Designing an antibody against the pyocin S1 immunity protein

The target is the pyocin S1 immunity protein, which protects Pseudomonas aeruginosa from its own antibacterial toxin. The site in question spans a helical surface and a neighbouring loop.

Target sequence: MKSKISEYTEKEFLEFVEDIYTNNKKKFPTEESHIQAVLEFKKLTEHPSGSDLLYYPNENREDSPAGVVKEVKEWRASKGLPGFKAG

Starting antibody Fv: VH: QVQLQQSGPRLVRPSQTLSLTCAISGDSVSSRRSRWSWIRQSPSRGLEWLGRTYYRRRWNNDYAVSVKSRITVNPDTSRNQFTLQLNSVTPEDTALYYCARKTAGLSLGSFDYWGQGTLVTVSS VL: QSALTQPASVSGSPGQSITISCTGTSSDVGLLYGVSWYQQHPDKAPKVLLYDDNKRPSGVSSRFSGSKSGNTASLTISGLQAEDQADYHCSSLARITSVVFGGGTKLTVL

Here is the predicted structure of the unmutated complex.
């Protein structure tokens, strides 16, 4: 199991965010599993806004999984934190 | 600063509809970063979240299972307010009713501004 | 009955520390995400004291602190003052979209 965001490609992380955003029942069959996925997102991103990135998007960016990933990528770069894995 | 001002009748007869209004200043009911809830409080049940309305891409509602068949929460953008309608009330609906805001920055479960409360009695 | 269990009452003397517990009754709706705490004085609306288990909003005294271990969250009030006499409520997510509250705890300052 991947424990750091640098173990994900951008595409893999986008797919993870898409599954949370849509509440994909095949991936998250229970409310507990969906909540655990949101907690994992918080842990992986280390972003101070946490789950707000998913549920309270800033008005000045796209309200979409791609918008979430872009904000995470840019914030982590701005803090000198490792980004996504290449390719 | 954000203020929530409640209004509505305090006495409602059984089987009628309970209706309350929450007027908002310092924020917009259509703010994409705010969620607008009704919460009630009684000695026997404590605080009980009833439902919410909010704007995100479209108007959305979520309701507590316990009242889902009887509740409607509607925004009114022209007056910058939102309402509670609870149909077919019984004495069990007697409670102190609050409107409340949830916003970004205080987690998914926190309410930072509350109305002053309206004690609604359901009695014949 | 509440999905979150709190003691009905607690008491303490000025200057002491007290702790109020909040225990989940189901693993699905327990304390997985994070716990909020509210203070409510008589005839007043609740006021948020803590969110995400232990975070304080601006303007809330550092005398209020929180912790969580397993399925129990705790609010600790240090240096108890007469003005702390109030009801205290915990809350947590039942779903991503909904909230449950504990039954509330009446704190008496003797």
């Amino acid at each position: 199991m991947k424990s750091k965001i640098s173990e994900y490609t951008e595409k893999e992380f986008l797919e993870f965010v898409e599954d949370i955003y849509t509440n994909n029942k095949k991936k998250f069959p229970t409310e507990e599993s969906h909540i655990q996925a949101v907690l994992e997102f918080k842990k992986l991103t280390e972003h101070p806004s946490g789950s707000d990135l998913l549920y309270y998007p800033n008005e000045n960016r796209e309200d979409s999984p791609a918008g979430v990933v872009k904000e995470v990528k840019e914030w982590r770069a701005s803090k000198g934190l490792p980004g996504f894995k290449a390719g | 600063q954000v203020q929530l001002q409640q209004s509505g009748p305090r006495l409602v007869r059984p089987s009628q509809t309970l209706s309350l209004t929450c007027a908002i200043s310092g924020d917009s009911v259509s703010s994409r970063r705010s969620r607008w809830s009704w919460i009630r409080q009684s000695p026997s049940r404590g605080l009980e979240w009833l439902g919410r309305t909010y704007y995100r891409r479209r108007w959305n509602n979520d309701y507590a299972v316990s009242v889902k068949s009887r509740i409607t929460v509607n925004p009114d953008t022209s007056r910058n307010q939102f309402t509670l309608q609870l149909n077919s009330v019984t004495p069990e609906d007697t409670a102190l009713y609050y409107c409340a805001r949830k916003t970004a920055g205080l987690s998914l479960g926190s309410f930072d501004y509350w109305g002053q409360g309206t004690l609604v009695t359901v009695s014949s | 009955q509440s999905a979150l269990t709190q003691p009905a009452s607690v008491s303490g003397s000025p200057g002491q520390s007290i702790t109020i517990s909040c225990t989940g009754t189901s693993s699905d709706v327990g304390l997985l995400y994070g716990v909020s705490w509210y203070q409510q004085h008589p005839d007043k609306a609740p006021k948020v004291l803590l969110y995400d288990d232990n975070k304080r909003p601006s303007g809330v005294s550092s005398r209020f602190s929180g912790s969580k271990s397993g399925n129990t969250a705790s609010l600790t009030i240090s240096g108890l003052q007469a003005e702390d006499q109030a009801d205290y409520h915990c809350s947590s997510l039942a779903r991503i979209t909904s909230v449950v509250f504990g039954g509330g705890t009446k704190l008496t300052v003797l």

The target's helices present hydrophobic Ile35, Val38 and Leu39 among charged Glu31, Glu32 and Lys42. Further along, Asp52, Tyr55 and Tyr56 lead into an acidic stretch containing Glu59 and Asp63.

Antibody residues are labelled VH or VL and numbered sequentially along each chain, while unlabelled residues belong to the target. Every structure, and every verdict on what a mutation does to binding, comes from computation rather than measurement.

1. Q: VL Asp52, in CDR-L2, only grazes Lys42. What does D52Q do? A: Predicted binding is unchanged, and the starting design remains the running best. Glutamine makes the same marginal contact, suggesting that the negative charge contributes little in this setting.

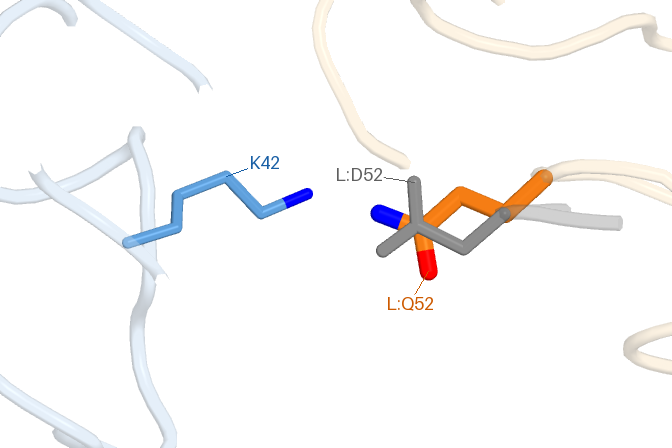
VL D52Q beside Lys42, with the old side chain in gray, the new one in orange and the target in blue. Each close-up shows one of several predicted models, with close polar atoms joined by dashes; the description keeps to bonds found in a majority of the models.

2. Q: Neither VL Gly34 in CDR-L1 nor VL Ala94 in CDR-L3 touches the target consistently. What happens with G34F and A94L? A: The pair is predicted to boost binding greatly and is carried forward. VL Phe34 lies against Ile35, Leu39 and Lys42, while VL Leu94 just brushes Glu31 and Ile35. Nearby, VL Tyr33 gains hydrogen bonds to Glu32 and Gln36. Covering a hydrophobic patch with an aromatic ring is a plausible reason, though this variant cannot separate the two mutations.

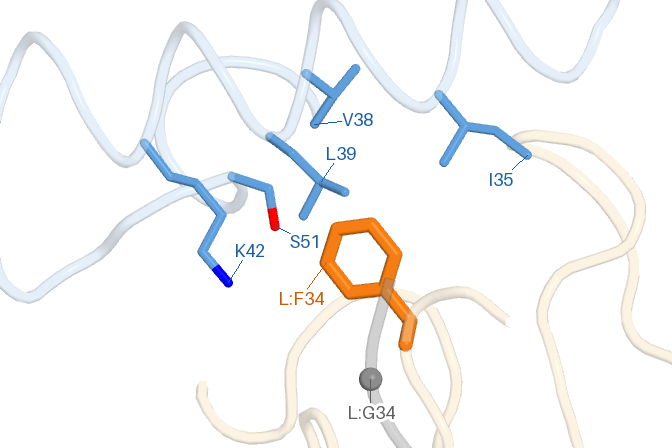
VL G34F with Ile35, Val38, Leu39, Lys42 and Ser51.

3. Q: VH Lys102, in CDR-H3, skims Tyr56, and VL Leu31, in CDR-L1, skims Glu32 and Gln36. How do VH K102M and VL L31S fare? A: The predicted effect is neutral, so neither is kept. Methionine stays at the edge of Tyr56 and serine at the edge of Glu32, so both positions appear peripheral.

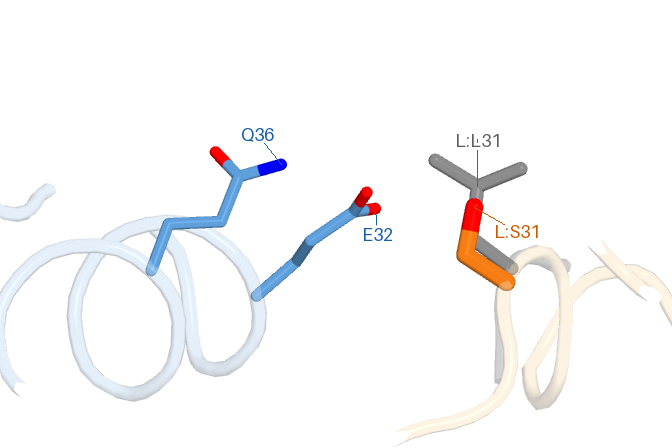
VL L31S with Glu32 and Gln36.

4. Q: In CDR-H3, the backbone of VH Gly105 hydrogen-bonds to Asp52. VL Phe34 covers Ile35, Leu39 and Lys42, and VL Leu93 in CDR-L3 meets Ile35. What follows from VH G105H with VL F34M and L93W? A: This is a far poorer predicted binder and is dropped. Histidine loses the backbone bond, and methionine keeps only Lys42, although tryptophan reaches both Ile35 and Val38. Either loss could be responsible, as could the added bulk.

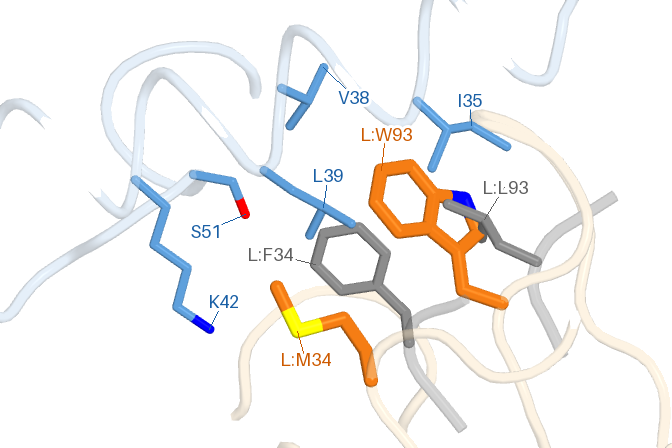
VL F34M and L93W with Ile35, Val38, Leu39 and Lys42.

5. Q: VH Lys102 lightly touches Tyr56, as VL Leu31 does Glu32 and Gln36, and VL Leu94 does Glu31 and Ile35. What if all three shrink, through VH K102A and VL L31S and L94A? A: Predicted binding is about the same, and the running best stands. All three contacts remain faint. Since restoring VL Ala94 has no evident cost here, VL Phe34 probably supplies most of the gain in variant 2.

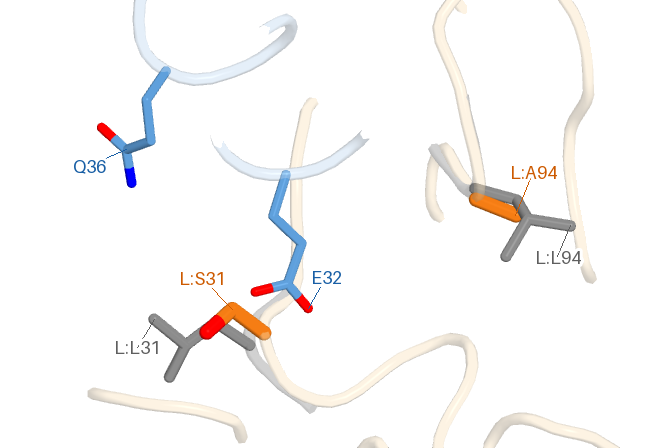
VL L94A and L31S with Glu32 and Gln36.

6. Q: VH Arg57, in CDR-H2, forms a salt bridge with Asp63, and VH Lys102 grazes Tyr56. VL Tyr33 hydrogen-bonds to Glu32 and Gln36 while resting on Ile35 and Leu39. What do VH R57N, VH K102I and VL Y33R do together? A: They are predicted to destabilize the complex severely and are discarded. Asparagine still contacts Asp63, without the salt bridge, and isoleucine settles against Tyr56. VL Arg33 pairs with Glu32 but loses Gln36, and VL Phe34 slips off Ile35 and Lys42. Disturbed CDR-L1 packing and the missing Asp63 bridge are both plausible causes.

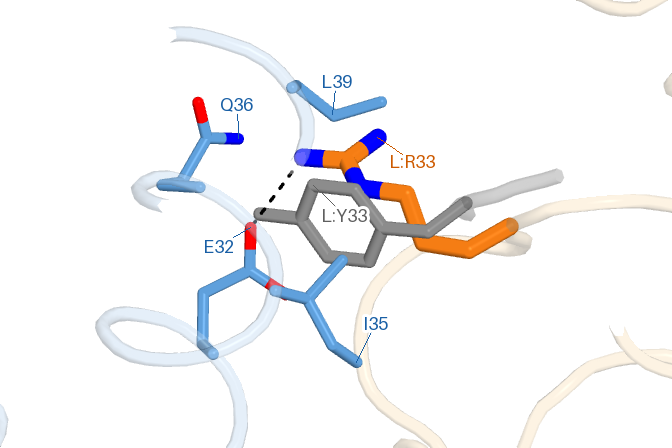
VL Y33R with Glu32, Ile35, Gln36 and Leu39.

7. Q: VL Leu31 sits at the fringe of Glu32 and Gln36. What does a positive charge, L31R, do there? A: Predicted binding holds level, and the mutation is not kept. Arginine only brushes Glu32 and forms no salt bridge, so placing opposite charges near each other is apparently not enough.

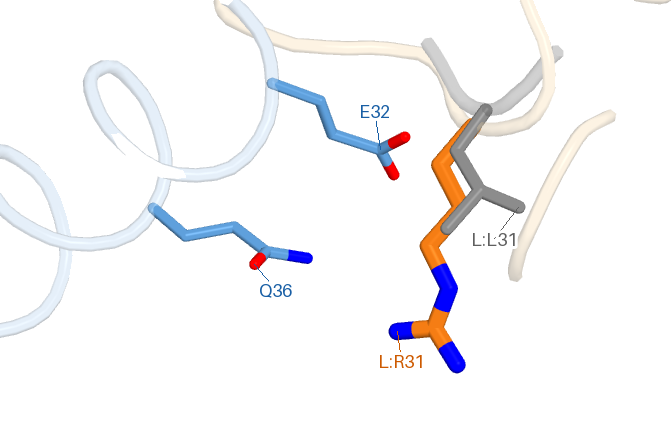
VL L31R with Glu32 and Gln36.

8. Q: VH Ala104, in CDR-H3, rests on Tyr56, while VL Ile96, in CDR-L3, nestles among His34, Ile35, Val38 and Tyr55. What comes of VH A104V plus VL I96V? A: There is little predicted effect, and the running best stays. VH Val104 adds contact with Asp52, whereas VL Val96 no longer reaches Val38. A gain and a loss may be cancelling.

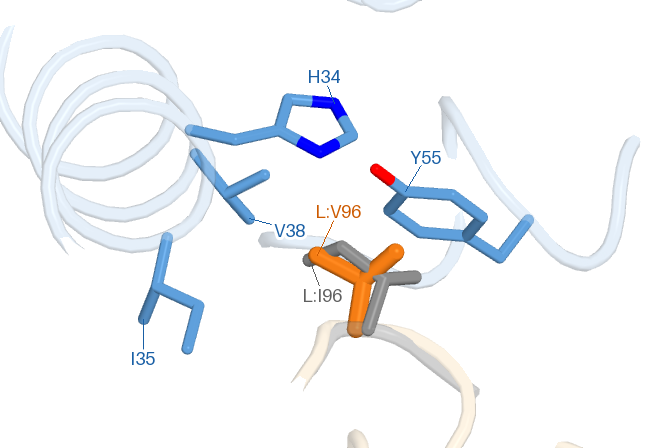
VL I96V with His34, Ile35, Val38 and Tyr55.

9. Q: VH Ala104 contacts Tyr56, and VH Ser107, in the same loop, skirts Lys42, Ser51, Asp52 and Tyr56. How do the aromatic mutations A104W and S107Y fare? A: They are predicted to diminish binding and are left behind. Tryptophan reaches no new target residue, and tyrosine merely grazes Tyr56. Elsewhere, VH Leu108 loses Ser51 and VL Tyr33 loses its hydrogen bond to Glu32. The large rings may shift their neighbours while adding little themselves.

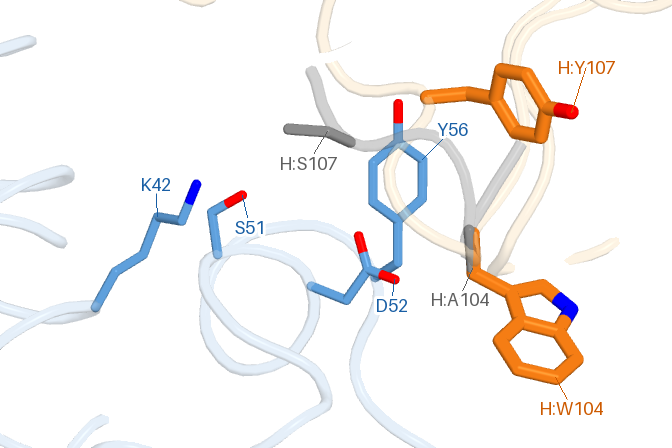
VH A104W and S107Y with Lys42, Ser51, Asp52 and Tyr56.

10. Q: VL Leu31 makes only glancing contact with Glu32 and Gln36. What about L31N? A: Predicted binding is slightly improved, making this the running best. Asparagine hydrogen-bonds to Glu32. Its amide is close to leucine in size but can donate a hydrogen bond to a carboxylate, which probably explains the small gain.

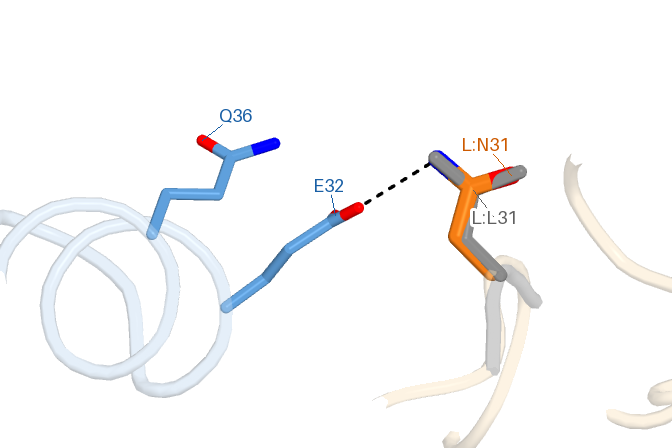
VL L31N with Glu32 and Gln36.

11. Q: VH Lys102 skims Tyr56, VL Asn31 hydrogen-bonds to Glu32, and VL Arg95 in CDR-L3 forms a salt bridge with Glu31. What happens with VH K102M and VL N31S and R95S? A: The variant is a slightly better predicted binder, and all three mutations are carried forward. VH Met102 still skims Tyr56, VL Ser31 gives up the hydrogen bond, and VL Ser95 touches Glu31 without a salt bridge. The contacts do not explain the improvement.

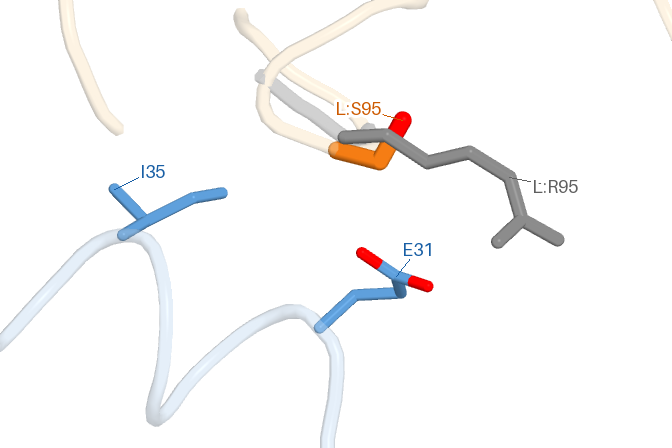
VL R95S with Glu31 and Ile35.

12. Q: VL Ile96 still sits among His34, Ile35, Val38 and Tyr55. What does I96V do alone? A: The predicted effect is negative, so isoleucine stays. Valine loses Ile35 and Val38, and VL Leu93 also comes away from Ile35. Isoleucine's extra carbon seems to help fill this hydrophobic space. In variant 8, VH A104V or the different background may have masked the cost.

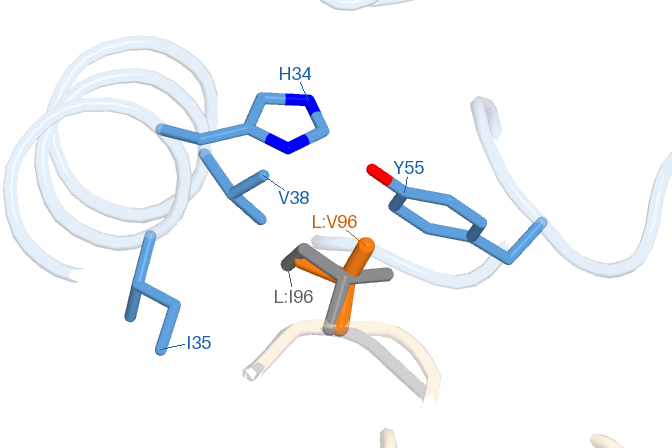
VL I96V among His34, Ile35, Val38 and Tyr55.

13. Q: VH Arg56, in CDR-H2, hydrogen-bonds to Tyr21 and the Leu54 backbone, lies against Tyr55 and forms a salt bridge with Asp63. What is the effect of R56K? A: Predicted binding is reduced, and arginine is retained. Lysine preserves the other interactions but misses Tyr21, and VL Phe34 loses contact with Lys42. Arginine's branched guanidinium group probably links more partners than lysine's single amine can.

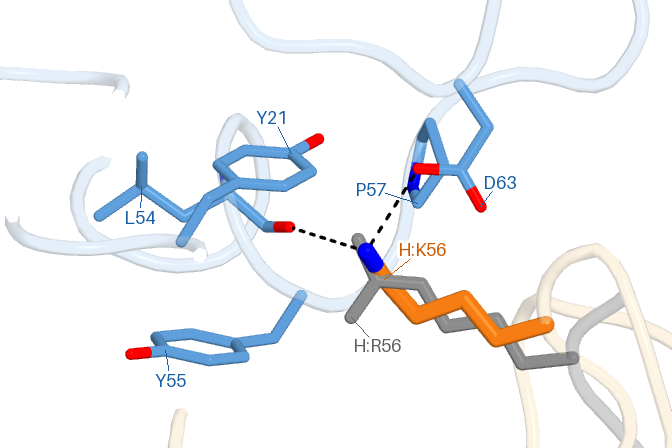
VH R56K with Tyr21, Leu54, Tyr55 and Asp63.

14. Q: VH Thr103, in CDR-H3, scarcely reaches Tyr56. What does T103I change? A: Binding is predicted to stay about the same, and threonine remains. Isoleucine is just as marginal, so its extra hydrophobic surface seems to go unused.

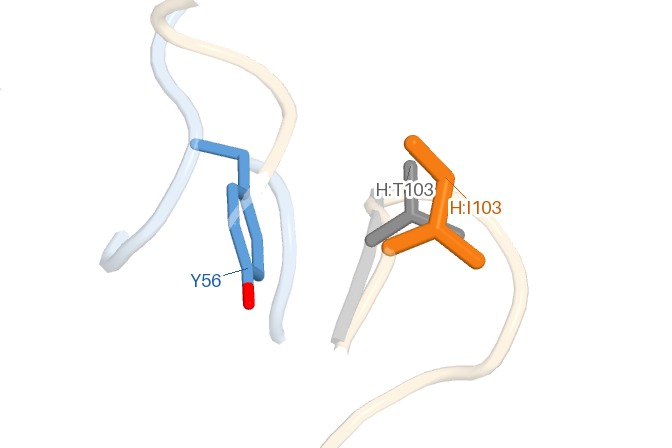
VH T103I beside Tyr56.

15. Q: VH Gly105 bonds to Asp52 through its backbone, and VH Leu108 lies against Ser51 and Tyr55. How does CDR-H3 respond to G105Y and L108Y? A: The pair is predicted to diminish binding sharply and is rejected. The complex cannot be modelled reliably, so the new contacts are unknown. Crowding or the loss of glycine's backbone freedom could be at fault, but neither mutation is tested alone.

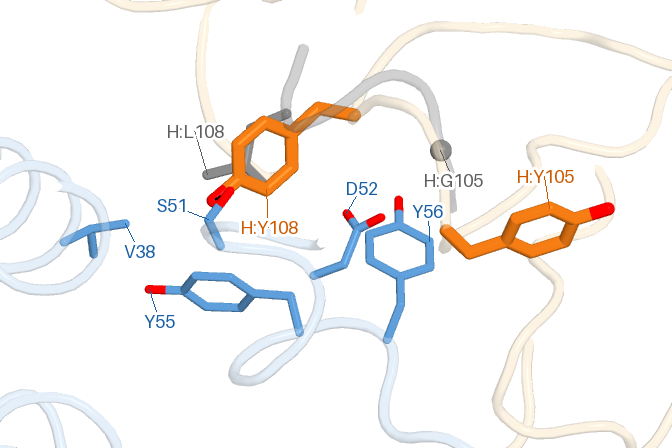
VH G105Y and L108Y with Ser51, Asp52, Tyr55 and Tyr56.

16. Q: VH Arg35, in CDR-H1, hydrogen-bonds to the Tyr55 backbone and leans on Tyr56, while VL Phe34 covers Ile35, Leu39 and Lys42. What results from VH R35Q and VL F34Y? A: Predicted binding is greatly reduced, and neither is kept. No dependable binding geometry emerges to show why. Glutamine may be too short to replace arginine, or tyrosine's hydroxyl may fit poorly against the hydrophobic patch.

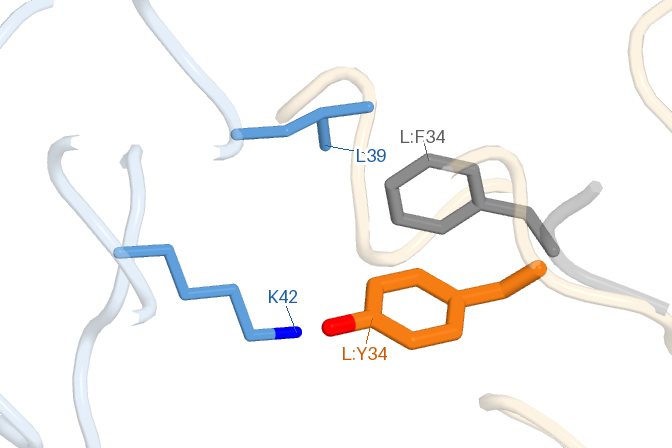
VL F34Y with Leu39 and Lys42, the old binder overlaid on the new pose.

The overall best is variant 11, a far better predicted binder than the starting design, with a confidently modelled interface. Relative to the start, it carries VH K102M and VL L31S, G34F, A94L and R95S.

Final design: VH: QVQLQQSGPRLVRPSQTLSLTCAISGDSVSSRRSRWSWIRQSPSRGLEWLGRTYYRRRWNNDYAVSVKSRITVNPDTSRNQFTLQLNSVTPEDTALYYCARMTAGLSLGSFDYWGQGTLVTVSS VL: QSALTQPASVSGSPGQSITISCTGTSSDVGSLYFVSWYQQHPDKAPKVLLYDDNKRPSGVSSRFSGSKSGNTASLTISGLQAEDQADYHCSSLLSITSVVFGGGTKLTVL

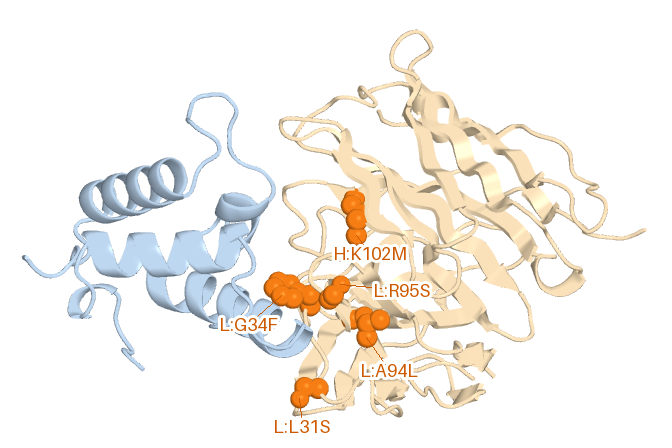
The final complex, with the target in pale blue, the antibody in pale orange and side chains that differ from the start as orange spheres.

On the target's helical surface, the predictions favor close hydrophobic cover: VL Phe34 over Ile35, Leu39 and Lys42, VL Leu93 on Ile35, and VL Ile96 reaching Val38 and Tyr55. VL Tyr33 suits the border of this patch, combining ring contacts with hydrogen bonds to Glu32 and Gln36.

Around the acidic loop, they favor arginines. The clearest case is VH Arg56, which links Tyr21, Leu54 and Asp63. VH Arg35 at Tyr55 and Tyr56 and VH Arg57 at Asp63 also look worth keeping, as do VH Gly105 at Asp52 and VH Leu108 at Ser51 and Tyr55, although these four are only changed in combinations.

Peripheral positions such as VH 102, VH 103 and VL 31 tolerate different side chains, and charge alone is no sure benefit. The predictions argue against loading CDR-H3 with bulky rings, and against assuming that a conservative swap, such as isoleucine to valine or arginine to lysine, is harmless where one side chain serves several target residues.